The binder covered a long stretch of a metalloprotease's surface, from a helix near the N-terminus, along an exposed strand, to a largely hydrophobic patch of strands and loops.

Target sequence: MFNPWRYLAEHHPHVKVVWTQLPGAVRAVTDGRTIWMDVQLCQVQRRIAVCHETFHIERGIIPADEVEERRVDRLTAERMIALDDLVDALRGNRHPDIASLADMLWVEPATVRTRLAHLEPWELAHIENQLDLDWGVA

Starting minibinder, 78 residues: RPPPDEEEDERRIAGQYERISRDEWINSLTPDSSAILLGFLISEAEAFLAELEAEGGKYANAVAAVRKNLEERYARLA

The two are predicted to dock like this:
């Protein structure tokens, strides 16, 4: 399972993280050198937020417009949910709901929805092949 | 769900970072970063002020405090 805190510390050791009260519903924000994180986030929200802000830093588009925000949401979902982790979660549940998948994958429901909505054809084929093997495709 | 030791590792790394008050945060902003961050803070304060004012004066002391903070934030943008 991907660890966004370890990733930040290893790949961007000069980036500072600072905990504070952010306005409104803002979870995190960055200027490219510092990530400000809202103190009220729960651990799952923190995981998603730090990964999301790390992409803004890597991509260098700050401030981001709506198009860039949606792109980073997709990239975050792809990084937080590895394809094989998604397969493992689906193996355990023939009738998965989004909330169950999010809990198993340690992300938010919106992250799961985004991941599923942007599966490429080769990823769909991989999932189908792996689930067929487990369900005794004969 | 990850194992408990992986969960604890994330908390440990996250917990190493500094915590500051909102006022300290505003005062620490550089010119380059302050417009983005101060804009978020201004937007939150304006929304909160609108909520308080909708209560018809019930929170007059809170309204005065938020207005003072907004004036300070606007001054930093100017």
């Amino acid at each position: 399972m991907f660890n966004p805190w370890r990733y930040l510390a290893e790949h961007h050791p000069h980036v500072k993280v600072v905990w504070t009260q952010l306005p409104g519903a803002v979870r995190a924000v960055t200027d490219g050198r510092t990530i400000w994180m809202d103190v009220q986030l729960c651990q799952v929200q923190r995981r998603i937020a730090v990964c999301h802000e790390t992409f803004h830093i890597e991509r260098g588009i700050i401030p981001a417009d709506e198009v860039e925000e949606r792109r980073v949401d997709r990239l975050t979902a792809e990084r937080m949910i590895a394809l094989d982790d998604l397969v493992d979660a689906l193996r355990g549940n023939r009738h998965p709901d989004i909330a169950s998948l999010a809990d198993m994958l340690w992300v938010e429901p919106a992250t799961v929805r985004t991941r599923l909505a942007h599966l490429e054809p080769w990823e769909l084929a991989h999932i189908e092949n792996q689930l067929d093997l487990d369900w005794g495709v004969a | 769900r990850p194992p408990p030791d992986e969960e604890e590792d994330e908390r440990r790394i996250a917990g190493q970072y500094e915590r500051i008050s909102r006022d300290e945060w505003i005062n620490s902003l550089t010119p380059d970063s302050s417009a983005i961050l101060l804009g978020f803070l201004i937007s939150e304060a304006e929304a909160f002020l609108a909520e308080l004012e909708a209560e018809g004066g019930k929170y007059a002391n809170a309204v005065a405090a938020v207005r003072k903070n907004l004036e300070e934030r606007y001054a930093r943008l100017a």

The binder's first helix lay against the target's Trp5, Arg6 and Arg47, the following loop paired backbone to backbone with the target's Trp19, and later helices reached the target's Pro23, Val29 and Trp36. All structures and effects on binding here are a prediction model's educated guesses, and none was measured.

## Round 1: Asp9 and Glu44

With serine in place of Asp9 and aspartate in place of Glu44, the binder was predicted to perform worse than the starting design. Asp9, in the first helix, had hydrogen-bonded to the target's Asn3 and formed a salt bridge with its Arg6, while Glu44, in the fourth, had rested on target Pro23. The variant could not be placed reliably. Losing the salt bridge is a plausible cause, but the two substitutions were not separated.

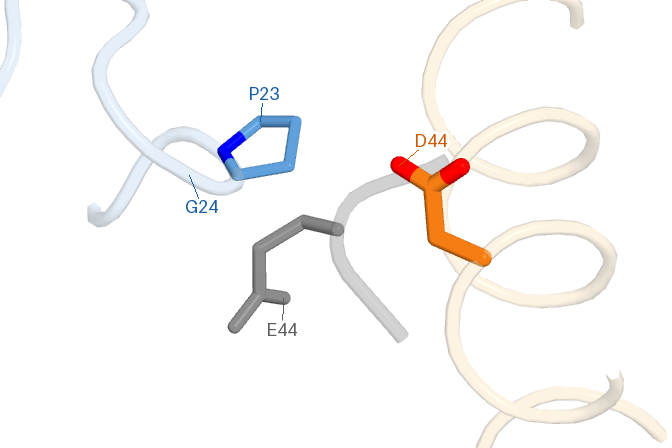
Aspartate (orange) in place of Glu44 (gray), overlaid on the earlier pose, with target Pro23 and Gly24 in blue. Only one of the repeated predictions is pictured each time, with dashes for its possible hydrogen bonds; the text goes by what most predictions agree on, which may be fewer bonds.

## Round 2: Ile13

On this prediction, tyrosine in place of Ile13 weakened binding. From the first helix, the isoleucine had packed against the target's Trp5 and Arg6. No dependable pose emerged for the variant, perhaps because a long, rigid ring did not fit that space.

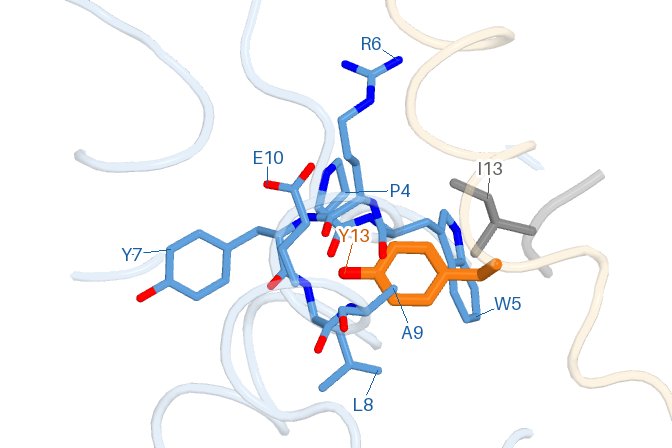
Tyrosine in place of Ile13, overlaid on the earlier pose near target Trp5 and Arg6.

## Round 3: Trp25

Once phenylalanine stood in place of Trp25, the binder was expected to grip more tightly, and this became the running best. The tryptophan, in the second helix, had touched the target's Thr20, Leu22, Pro23 and Trp36. Phenylalanine kept all but Pro23, so the smaller ring may simply have sat more comfortably in this mostly nonpolar patch.

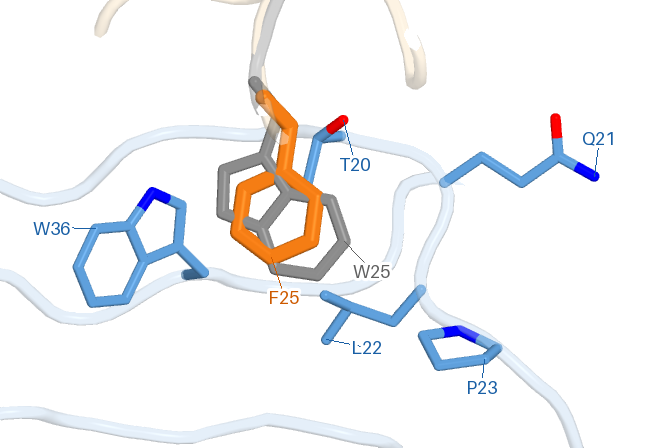
Phenylalanine in place of Trp25, with target Thr20, Leu22, Pro23 and Trp36.

## Round 4: Glu18 and Leu37

Aspartate in place of Glu18, together with valine in place of Leu37, made predicted binding weaker. Glu18, in the loop, had made a backbone hydrogen bond to target Trp19, and Leu37, in the third helix, had leaned on target Val29 and Trp36. Both substitutions shortened a side chain, but the variant's pose was uncertain and neither could be singled out.

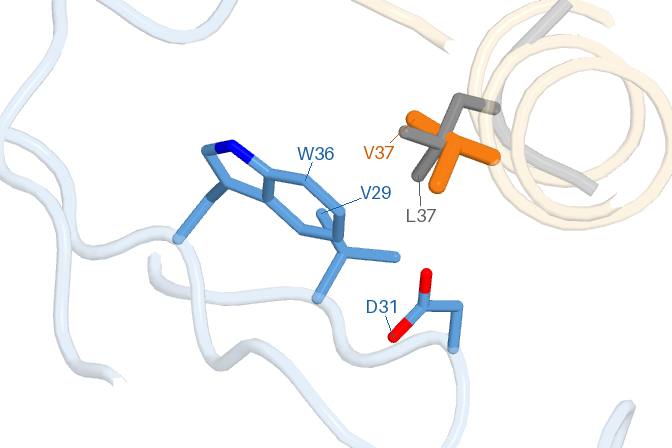
Valine in place of Leu37, with target Val29, Asp31 and Trp36.

## Round 5: Glu7 and Glu10

As for arginine in place of both Glu7 and Glu10, the binder ended up binding far worse in the model. Both first-helix glutamates had lain against target Trp106, and Glu10 had also met the target's Asn3 and Trp5 and formed a salt bridge with its Arg47. Reversing the charges probably turned that attraction into repulsion, though there was no trustworthy pose to confirm it.

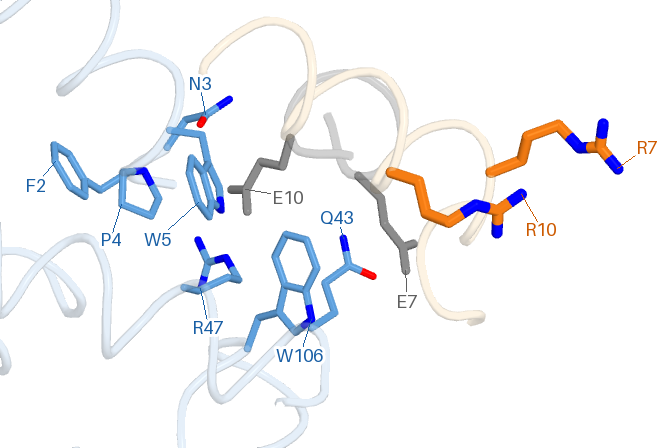
Arginines in place of Glu7 and Glu10, overlaid on the earlier pose near target Trp5, Arg47 and Trp106.

## Round 6: Ser33

With glycine in place of Ser33, the running best remained by far the better predicted binder. This loop serine had sat against the target's Asp31, and the variant found no clear placement. Glycine removes the side chain and frees the backbone, which may have loosened the approach to the third helix.

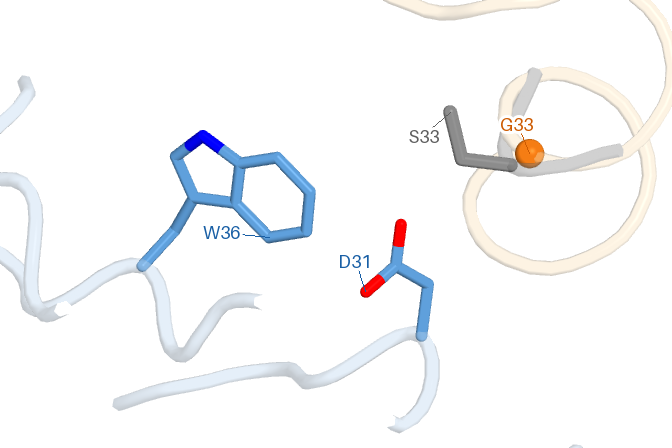
Glycine in place of Ser33, with target Asp31 and Trp36.

## Round 7: Ile20

The variant with arginine in place of Ile20 was computed to perform far worse than the running best. This loop isoleucine had packed against target Val18 while its backbone bonded to target Trp19 and Thr20. The model could not settle on a complex, and a long, charged side chain presumably gave that pairing poorer support than a branched, hydrophobic one.

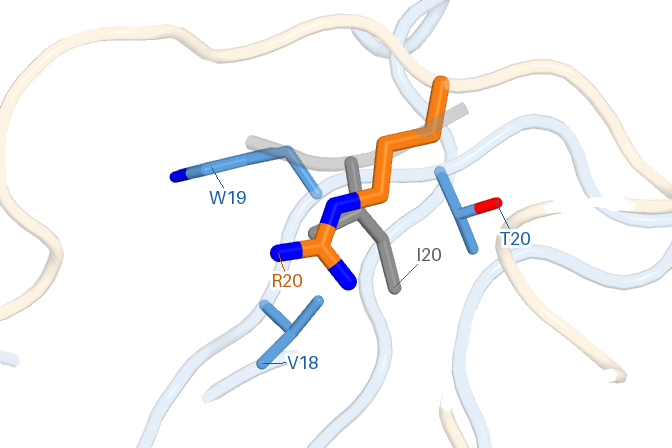
Arginine in place of Ile20, with target Val18, Trp19 and Thr20.

## Round 8: Glu6 and Leu38

Aspartate in place of Glu6 and asparagine in place of Leu38 made binding much stronger on this prediction, and both joined Phe25 in the running best. In the first helix, Asp6 gave up the glutamate's hydrogen bond to target Asn3 and salt bridge to target Arg6. In the third, Asn38 reached target Pro63, whereas the leucine had had no lasting partner.

Nearby contacts rearranged too. Binder Ile36 moved from target Asp31 to Trp36, binder Phe40 gained target Pro23, and binder Leu41 gained target Glu69, while binder Leu37 left target Val29 and Trp36. This suggests a better seating of the third helix, although neither substitution was tested alone.

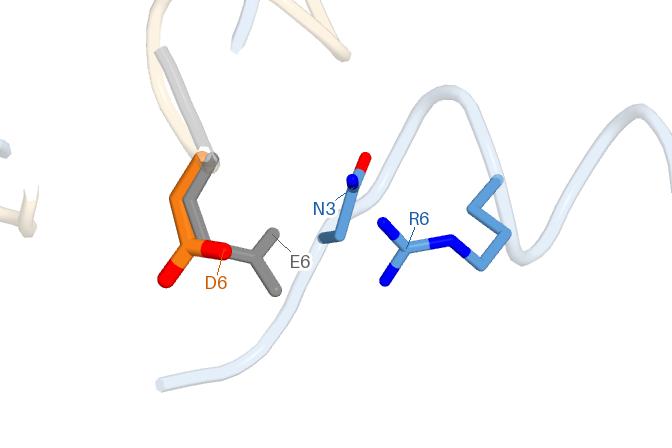
Aspartate in place of Glu6, with target Asn3 and Arg6.

## Round 9: Glu18

Methionine in place of Glu18 made modelled binding much weaker. It kept the backbone bond to target Trp19 and even added packing against target Val18. Farther away, binder Leu41 gained target Val26, but binder Ile36, Asn38 and Phe40 lost target Trp36, Pro63 and Pro23, respectively. The loss of that packing around the third helix seems to have outweighed the gains.

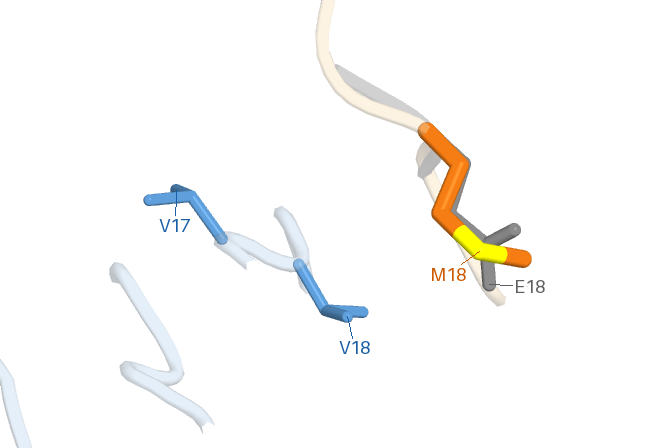
Methionine in place of Glu18, with target Val17 and Val18.

## Round 10: Ile13

Once serine stood in place of Ile13, the binder was expected to hold the target far more loosely, and its position became uncertain. A small polar side chain could hardly cover target Trp5 and Arg6 as isoleucine had. Taken with the tyrosine result, this pointed to a site suited to a medium-sized aliphatic residue.

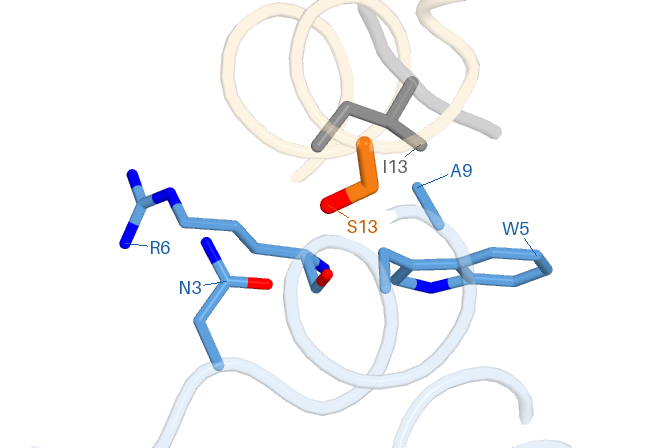
Serine in place of Ile13, overlaid on the earlier pose near target Trp5, Arg6 and Ala9.

## Round 11: Arg22 and Phe25

Given glycine in place of Arg22 and leucine in place of Phe25, the design ended up a far worse predicted binder, without a reliable pose. Arg22 had lain along target Gln21, and Phe25 against target Thr20, Leu22 and Trp36. Glycine may have destabilized the second helix, leucine may have filled the patch less well than a ring, or both.

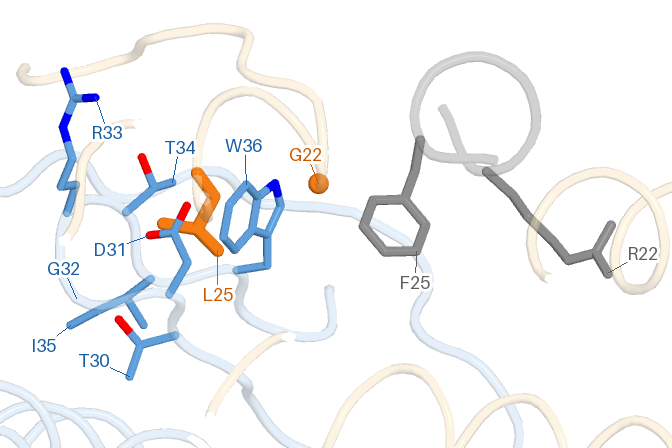
Glycine in place of Arg22 and leucine in place of Phe25, overlaid on the earlier pose near target Thr30 to Trp36.

## Round 12: Glu18

With glutamine in place of Glu18, the running best stayed far ahead in computed binding. The backbone bond to target Trp19 survived, but the pose shifted. Binder Ser33 and Ile36 met target Asp31 and binder Leu41 met target Pro23, while the same third-helix packing vanished as in round 9. Glutamine is nearly glutamate's shape, so the charge may matter, although no salt bridge explained why.

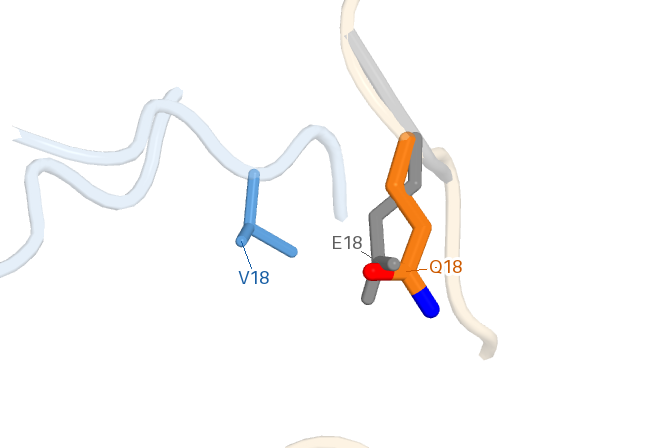
Glutamine in place of Glu18, with target Val18.

## Round 13: Arg73

The variant with aspartate in place of Arg73 was predicted to perform far worse. From the fifth helix, the arginine had reached target Pro63, whereas the short aspartate made no stable contact. The packing around the third helix was lost again, binder Leu29 and Leu37 took up target Trp36, and binder Arg19 came near the like-charged target Arg46. Arg73 may have helped brace the whole arrangement.

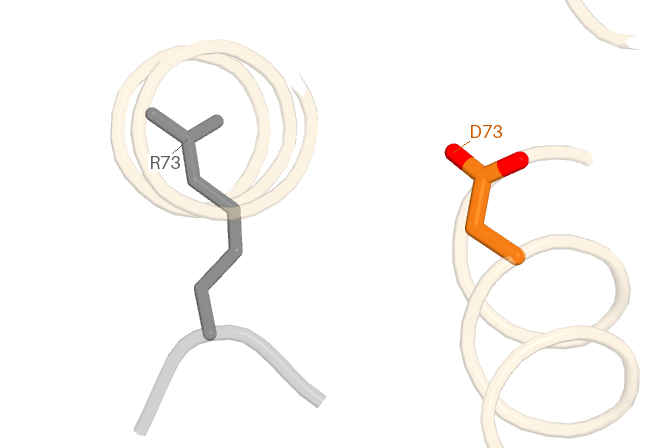
Aspartate in place of Arg73, with the old binder overlaid on the new pose.

## Round 14: Asn38 and Phe40

On this prediction, serine in place of Asn38 and methionine in place of Phe40 weakened binding greatly. Ser38 still touched target Pro63, but Met40, in the loop after the third helix, kept only target Pro23 and lost Val26 and Val29. Binder Arg1, Glu7 and Glu10 also lost contacts with target Met104, Gln43 and Asn3, respectively. The missing ring was the more visible suspect, though serine may have contributed.

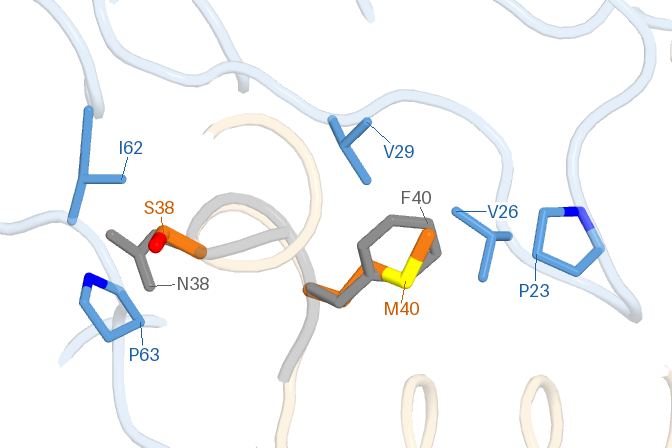
Serine in place of Asn38 and methionine in place of Phe40, with target Pro23, Val26, Val29 and Pro63.

## Round 15: Phe40

Once valine stood in place of Phe40, the modelled grip was far looser. Valine held target Val26 and Val29 but missed Pro23, and binder Arg1 lost its backbone bond to target Met104. Methionine and valine had each covered part of a patch that apparently took a broad ring to span.

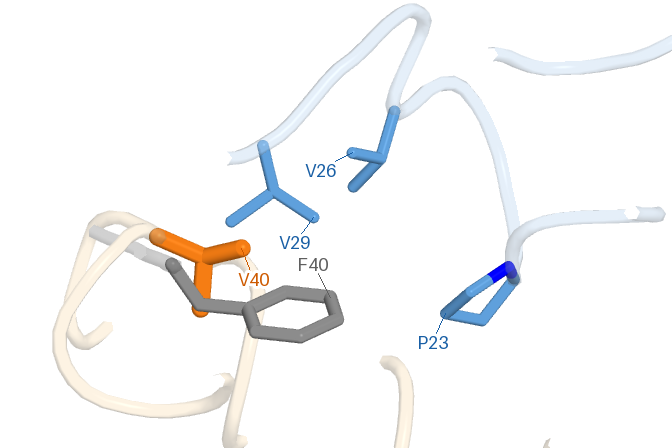
Valine in place of Phe40, with target Pro23, Val26 and Val29.

## Round 16: Phe48 and Arg76

Asparagine in place of Phe48, with leucine in place of Arg76, made predicted binding much weaker. Phe48, in the fourth helix, had covered target Pro23, and Arg76, in the fifth, had only grazed target Pro63. Neither replacement held on to the target, and other contacts rearranged as in round 12. Lost hydrophobic cover on the target's Pro23 is a reasonable but unisolated explanation.

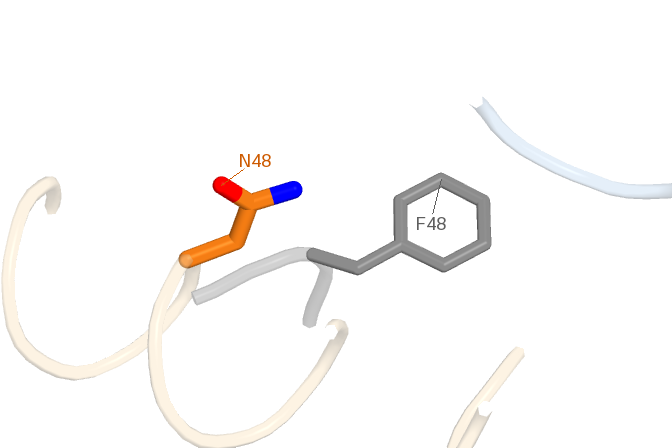
Asparagine in place of Phe48, with the old binder overlaid on the new pose.

## Round 17: Gly39 and Ser43

As for asparagine in place of Gly39 and lysine in place of Ser43, computed binding ended up far worse. Gly39, in the third helix, had skimmed target Val29, Thr30 and Ile62, which asparagine did not. Lys43, in the fourth, brushed target Ala64 and Asp65, where serine had had no regular partner. The rearrangement of round 12 recurred, possibly because position 39 had little room for a side chain.

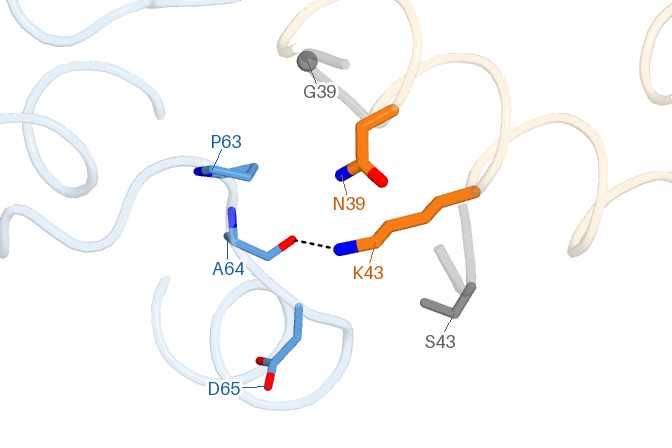
Asparagine in place of Gly39 and lysine in place of Ser43 near target Pro63, Ala64 and Asp65, with the old binder overlaid on the new pose.

## Round 18: Pro2

With tryptophan in place of Pro2, the running best was about matched in predicted binding and was retained. The proline, in the N-terminal loop, had touched target Met1 and Trp106, and tryptophan added target Met104 and Leu105. Extra contact on a presumably mobile tail brought no clear benefit.

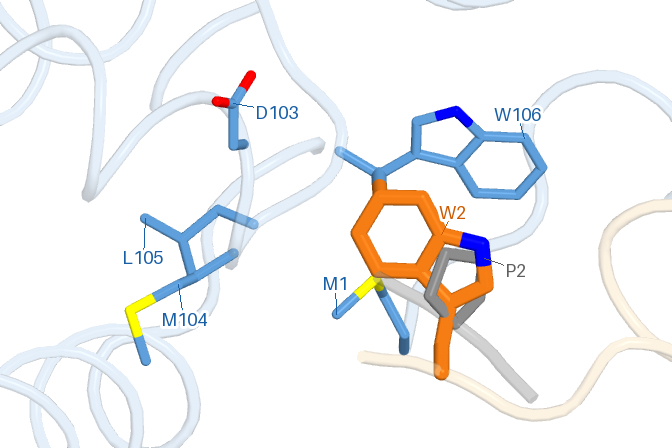
Tryptophan in place of Pro2, with target Met1, Met104, Leu105 and Trp106.

## Round 19: Arg1 and Phe40

The variant with asparagine in place of Arg1 and valine in place of Phe40 was predicted to perform worse than the running best. The first residue's backbone bond moved from target Met104 to Asp103, Val40 again missed target Pro23, and binder Leu41 lost target Glu69. The setback was smaller than with valine alone, so Asn1 may have partly compensated.

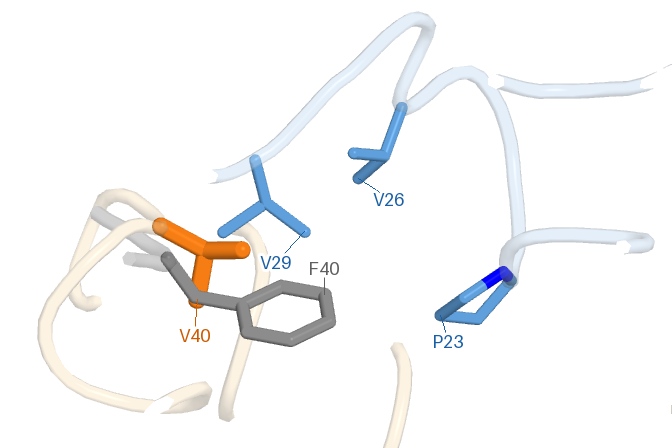
Valine in place of Phe40, beside target Pro23, Val26 and Val29.

## What the predictions favored

The best design overall carried phenylalanine in place of Trp25, aspartate in place of Glu6 and asparagine in place of Leu38. Its interface was modelled with confidence, and it was predicted to bind far better than the start.

Final sequence: RPPPDDEEDERRIAGQYERISRDEFINSLTPDSSAILNGFLISEAEAFLAELEAEGGKYANAVAAVRKNLEERYARLA

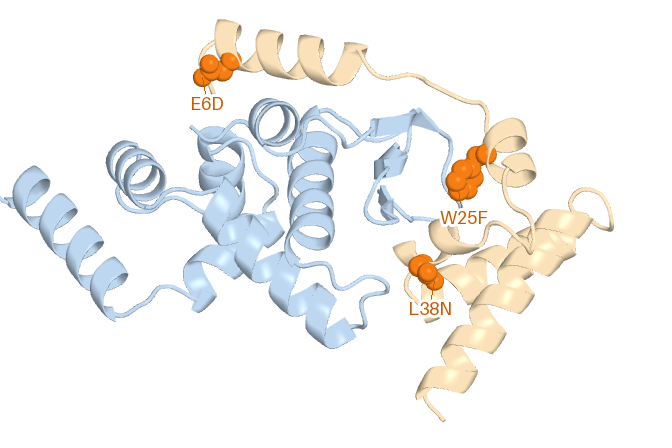
The final complex, with the target pale blue, the binder pale orange and the substituted side chains as orange spheres.

On the binder's first helix, the predictions favored a medium aliphatic residue at 13 against target Trp5, and probably acids at 9 and 10 facing target Arg6 and Arg47, though those were changed only alongside other positions. In the loop paired with target Trp19, they favored glutamate at 18 and a branched hydrophobe at 20. On the hydrophobic patch, they preferred phenylalanine at binder positions 25 and 40, with serine kept at 33. Binder Asn38 and Arg73 on target Pro63, and binder Phe48 on target Pro23, completed the favored arrangement.

The predictions argued against positive charge facing the target's arginines, glycine at binder position 33, and smaller, nonaromatic residues at 40. They also disfavored substitutions, even distant or conservative ones, that disturbed the packing around the third helix against the target's Pro23, Trp36 and Pro63.